# Reading the Phe18 face of a HigA antidote protein with an antibody Fv

An exposed phenylalanine on a helix is the most distinctive feature of this site. It offers a broad aromatic surface, with an acidic residue just before it and a short greasy stretch just after. The target is the HigA family addiction module antidote protein from Acetobacteraceae, and the binder is an antibody Fv, with chains VH and VL. All structures here, and all judgments of better or worse, come from computed models of the binding interface; nothing has been measured.

Target sequence: MTKPRIRTHPGEVLLEEFMRPLALSANALARDLAVPPNRITAIINPVAPRSITPDTALRLSRYFGTTPEFWMNLQAAHDLSKAQAESAERIAAEVQPRAA

Starting Fv, VH then VL: VH: EVQLVESGAEVKKPGASVKVSCKASGYGSSRAIIHWVRQAPGQRLEWMGWIMMRYGGRKYSQKFQDRVTITRDTSASTAYMELSSLRSEDTAIYYCARPRYDDSDSSYRYLFAALDYWGQGTLVTVSS VL: QSALTQPASVSGSPGQSITISCTGTSSNIGYSDYVSWFQQHPGKAPKLMLYDVSKRPSGVSSRFSGSKSGNTASLTISGLQAEDEADYYCSSLARTGTVVFGGGTKLTVL

Numbers run sequentially along each chain, not by an antibody numbering scheme. The phenylalanine is target Phe18, its acidic neighbor is Glu17, and the greasy stretch runs through Pro21, Leu22, Ala23 and Leu24, where a helix gives way to a loop. Further along lie Arg31 and Asp32 on one helix and Tyr63 on another.

In the starting model, VH covers Phe18 with Met52 and Tyr55 of CDR-H2, while VH Arg31 forms a salt bridge with Glu17. VH Trp50 and Phe112 rest against Leu22. VL reaches the Leu22–Ala23 turn through CDR-L1 and CDR-L3, and its Arg95 sits close to target Arg31, a pairing of like charges.

## The VL loops over Leu22, Ala23 and Asp32

The swap VL Leu93Gln is in CDR-L3, where the leucine lies against target Leu22. It is strongly disfavored by the calculation, so the starting design remains the current lead. The model no longer places the binder with confidence, and no new contacts can be read from it. A likely reason is that glutamine puts a polar group where a hydrophobic one had met Leu22.

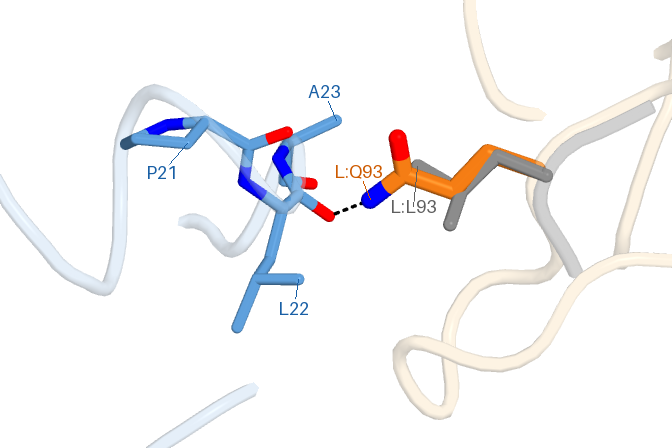
VL Leu93Gln near target Pro21, Leu22 and Ala23, with the old side chain in gray, the new one in orange and the target residues in blue. In every panel, a dashed line is a polar contact in that particular model; the discussion ignores those that don't recur across predictions.

The next step is VL Tyr31Leu, in CDR-L1. The tyrosine lies against Ala23 and hydrogen-bonds to its backbone. The variant scores far below the current lead, which stays in place. Again the binding pose is too uncertain to interpret. Leucine cannot make a side-chain hydrogen bond, which may be part of the cost.

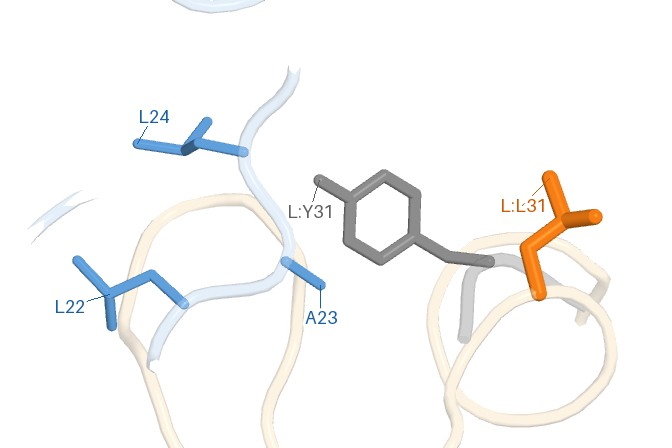
VL Tyr31Leu near target Leu22, Ala23 and Leu24.

VL Thr96Tyr changes a CDR-L3 residue that has only a slight contact with Tyr63. This swap is expected to enhance affinity, by a plain margin, and becomes the current lead. Tyr96 now rests against Asp32, while VL Tyr31 loses its packing with Ala23 and VL Tyr34 loses its packing with Pro21. The larger side chain probably gains more at Asp32 than those losses cost.

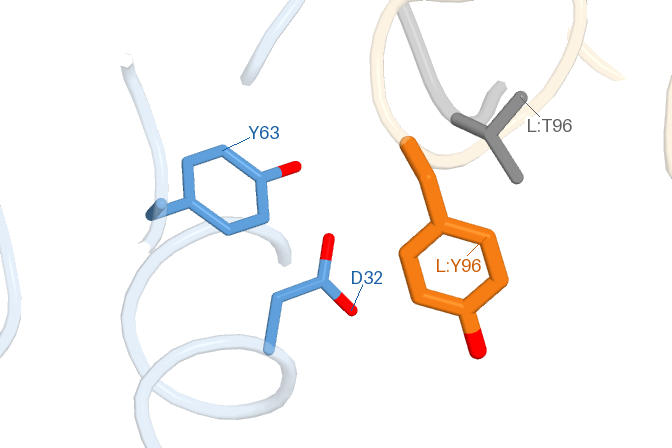
VL Thr96Tyr near target Asp32 and Tyr63.

With Tyr96 in place, VL Leu93Phe alters the residue that rests on Leu22. The calculation disfavors it, and the lead is unchanged. Phe93 sits against Leu24 instead of Leu22. Elsewhere VH Arg54 gains a salt bridge with Glu17, and VL Arg95 packs against target Arg31. The bulkier ring may simply not fit over Leu22 as leucine does.

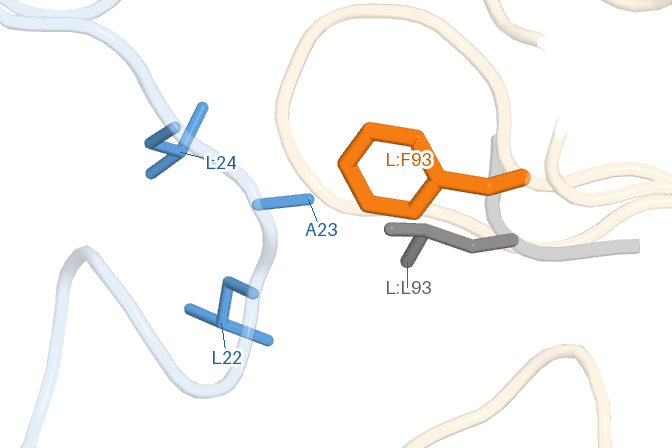
VL Leu93Phe near target Leu22, Ala23 and Leu24.

VL Leu93Tyr starts from that same leucine and its contact with Leu22. It too is expected to reduce affinity, and it is not carried forward. Tyr93 hydrogen-bonds to the backbone of Leu22 but loses the packing on its side chain, and VH Arg54 again pairs with Glu17. The polar bond seemingly does not repay the lost hydrophobic contact.

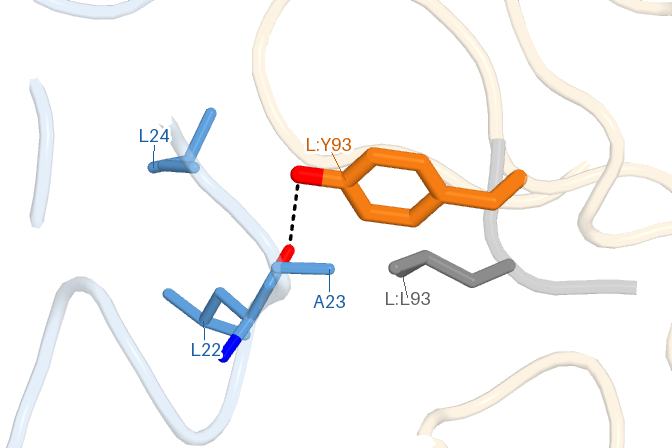
VL Leu93Tyr near target Leu22, Ala23 and Leu24.

## CDR-H2 against Phe18

VH Met52Val changes the methionine that packs against Phe18. The variant scores far below the current lead, which is kept. Its pose is not confidently modelled, so the new contacts are unknown. Valine is shorter than methionine and may not reach Phe18 as well.

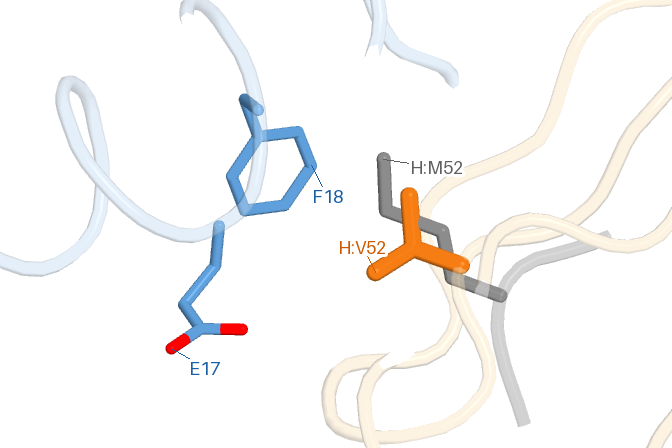
VH Met52Val near target Glu17 and Phe18.

At the same position, VH Met52Gly replaces the side chain that covers Phe18 with a hydrogen. The calculation disfavors this heavily as well, leaving the lead as it was. Here too the predicted placement is unreliable. Glycine has no side chain to cover the ring, which is in keeping with the result for valine.

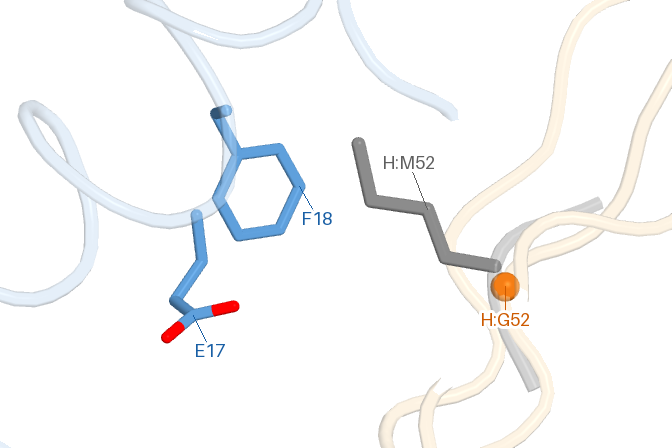
VH Met52Gly near target Glu17 and Phe18, with the variant laid onto the earlier design's pose.

## The tip of CDR-L3 and its CDR-L1 neighbor

VL Gly97Val adds a small branched side chain where glycine only grazes Leu22 and Tyr63. This swap is expected to enhance affinity by a large margin, and it joins Tyr96 in the new current lead. Val97 packs against Leu22, Leu24 and Tyr63. VH Ile33 also gains contact with Pro21, VH Arg54 pairs with Glu17, and VL Arg95 lies along target Arg31, while VH Tyr55 gives up Val13. The likeliest reason is that valine fills a hydrophobic spot that glycine left open.

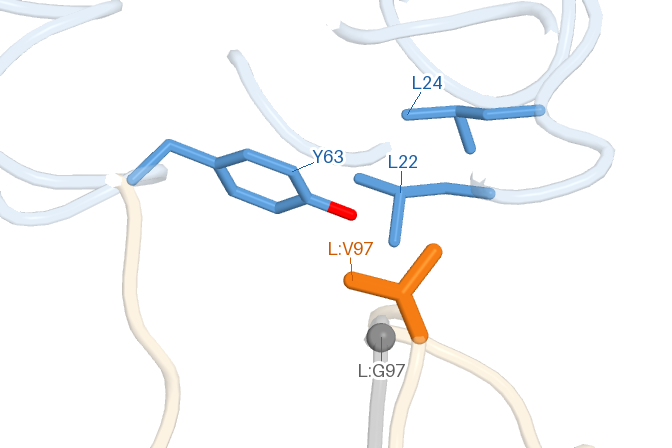
VL Gly97Val near target Leu22, Leu24 and Tyr63.

VL Tyr31Trp is made in this new setting, where the tyrosine has only light contact with Leu24, Ala28 and Arg31. It scores far below the lead and is dropped. Trp31 keeps just a slight touch on Arg31, although VH Tyr55 regains Val13. Tryptophan's extra bulk may be hard to place here, but the contacts alone do not explain so large a fall.

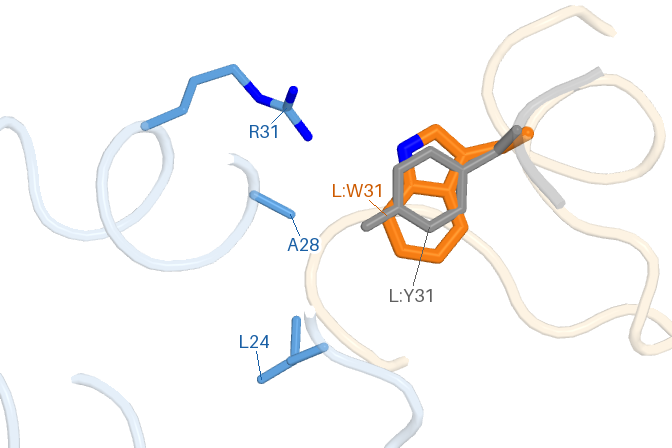
VL Tyr31Trp near target Leu24, Ala28 and Arg31.

## Both chains around the helix and the turn

This step joins three swaps: VH Tyr55Phe + VH Leu111Ser + VL Leu93Lys. In the lead, Tyr55 packs against Glu17, Phe18 and Phe70, Leu111 has no lasting target contact, and Leu93 now only brushes Leu22 and Ala23. Together they are favored by the calculation, and all three are carried forward. Phe55 keeps its predecessor's contacts and adds Val13, Ser111 remains without a lasting contact, and Lys93 hydrogen-bonds to the backbone of Leu22 and Ala23. VH Arg54 also packs against Glu17, though VH Lys59 loses its packing on Tyr63. The new contacts of Phe55 and Lys93 may both help, but no variant separates the three swaps.

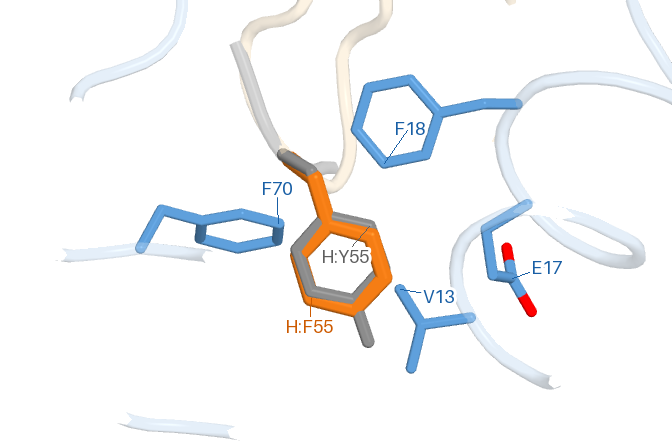
VH Tyr55Phe near target Val13, Glu17, Phe18 and Phe70.

## VH at Glu17, Arg20 and Pro21

VH Arg31Lys keeps the positive charge at the CDR-H1 residue that forms a salt bridge with Glu17. Predicted affinity is essentially unchanged, and the current lead stands. Lys31 makes no lasting contact with the target. VH Arg54 also engages Glu17 in the lead, which may be why the loss costs so little.

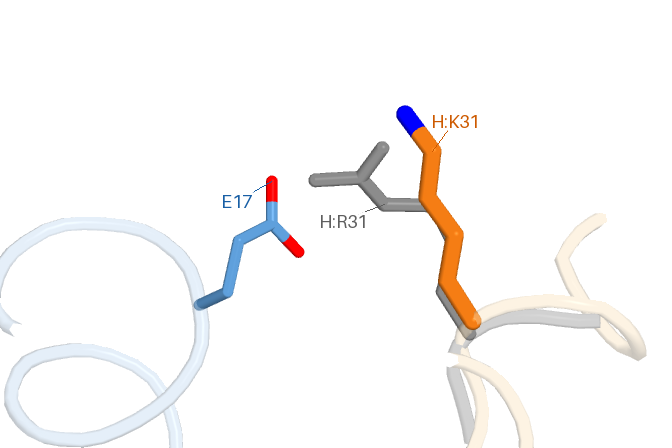
VH Arg31Lys near target Glu17.

In CDR-H3, VH Ser107Asn alters a residue that lightly touches Arg20. The variant scores level with the lead and does not replace it. The backbone of Asn107, not its side chain, now hydrogen-bonds to Arg20. That bond apparently adds little overall.

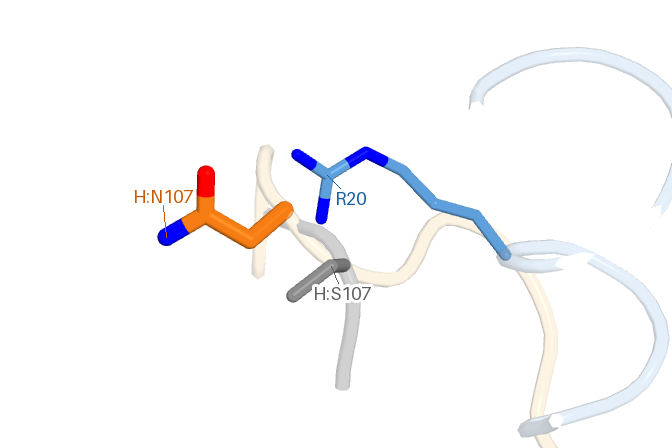
VH Ser107Asn near target Arg20.

VH Ser111Gly trims a CDR-H3 residue that has no lasting contact with the target. The calculation sees almost no difference, so Ser111 stays. Gly111 makes no lasting contact either, and a side chain that is not engaged probably has little to lose.

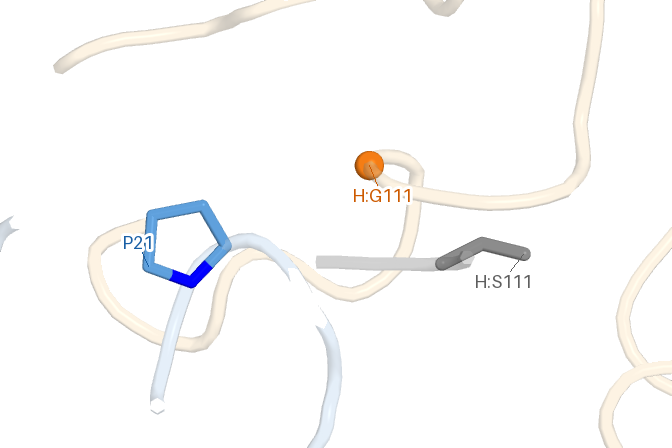
VH Ser111Gly near target Pro21.

## Across the interface: Asp32, Phe64 and Arg20

Three swaps come together here: VH Arg58Phe + VL Lys93Tyr + VL Tyr96Arg. Arg58 pairs backbone to backbone with Phe64, Lys93 hydrogen-bonds to the backbone of Leu22 and Ala23, and Tyr96 packs against Asp32. The combination is expected to reduce affinity, and the lead is retained. Phe58 keeps its backbone bond and adds contact with Gly65, and Tyr93 keeps its bonds and packs on Ala23, but Arg96 only skims Asp32 and Tyr63. VL Arg95 also loses a salt bridge with Asp32, VH Arg54 its packing on Glu17, and VH Phe55 its contact with Val13. Weaker engagement of Asp32 is a plausible cause, though the swaps cannot be judged separately.

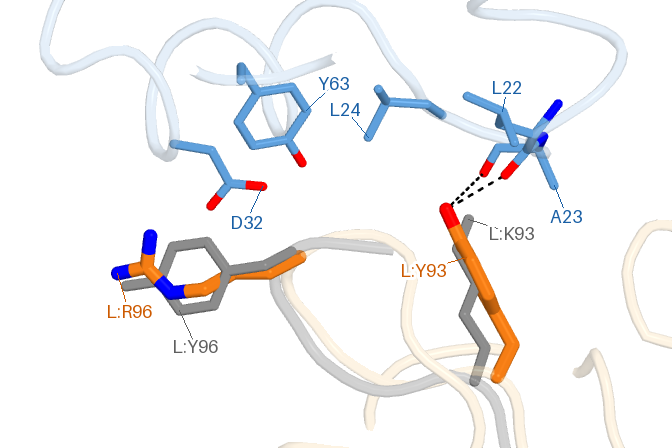
VL Lys93Tyr and VL Tyr96Arg near target Leu22, Ala23, Leu24, Asp32 and Tyr63.

The next combination is VH Arg31Gln + VH Ile33Val + VH Tyr108Asp. Arg31 forms the salt bridge with Glu17, Ile33 packs against Pro21 and Leu22, and Tyr108 has no lasting contact. Overall the variant neither gains nor loses appreciably, and the lead remains. Gln31 has no lasting contact and Val33 touches Pro21 and Leu22 only lightly, yet Asp108 forms a salt bridge with Arg20 and VH Met52 reaches Pro21. These gains may offset the losses, but the combination hides each swap's share.

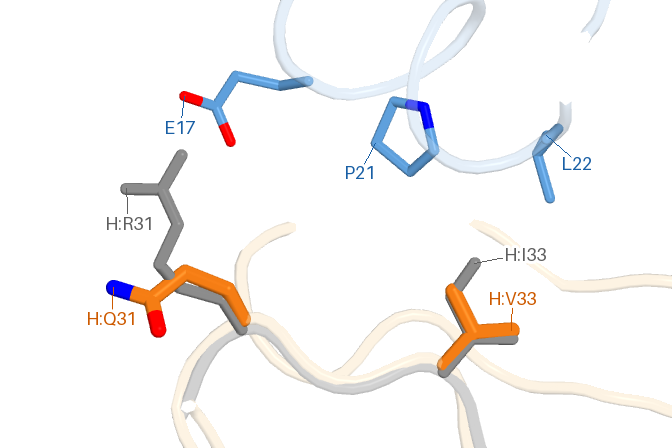
VH Ile33Val and VH Arg31Gln near target Glu17, Pro21 and Leu22.

## The best design

The overall best carries VL Thr96Tyr, VL Gly97Val, VH Tyr55Phe, VH Leu111Ser and VL Leu93Lys. It scores far above the starting Fv, with a confidently modelled interface.

Final Fv, VH then VL: VH: EVQLVESGAEVKKPGASVKVSCKASGYGSSRAIIHWVRQAPGQRLEWMGWIMMRFGGRKYSQKFQDRVTITRDTSASTAYMELSSLRSEDTAIYYCARPRYDDSDSSYRYSFAALDYWGQGTLVTVSS VL: QSALTQPASVSGSPGQSITISCTGTSSNIGYSDYVSWFQQHPGKAPKLMLYDVSKRPSGVSSRFSGSKSGNTASLTISGLQAEDEADYYCSSKARYVTVVFGGGTKLTVL

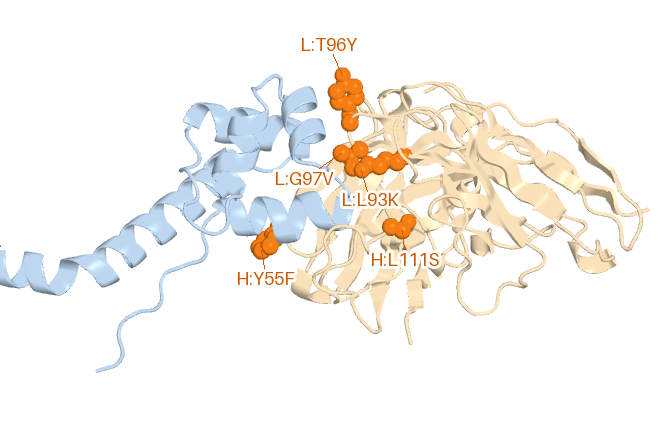
The whole final complex, with the target in pale blue, the binder in pale orange, and the side chains that differ from the start as orange spheres.

## What this target wants from a binder

The predictions favor a hydrophobic core with charge at its edges. Phe18 calls for a long, flexible hydrophobic side chain at VH 52: methionine serves, while valine and glycine both fare much worse. An aromatic at VH 55 covers Phe18 and Phe70; phenylalanine is in the best design, but its own contribution is unproven.

At VL 97, a small hydrophobic such as valine suits the pocket formed by Leu22, Leu24 and Tyr63 far better than glycine. VL 96 favors tyrosine over threonine beside Asp32; arginine there appears only in a losing combination. VL 31 is best left as tyrosine, since both leucine and tryptophan are heavily disfavored.

VL 93 depends on its surroundings. Before Val97 arrives, leucine outscores glutamine, phenylalanine and tyrosine. Afterwards, lysine belongs to a favored combination and bonds to the backbone of the turn.

Glu17 invites positive charge, and with VH Arg54 nearby, VH 31 tolerates lysine. VH 107 and 111 tolerate the small changes tried, so they look like poor places to seek large gains. Above all, the predictions advise against shortening the side chain over Phe18 or leaving the Leu22–Tyr63 pocket empty.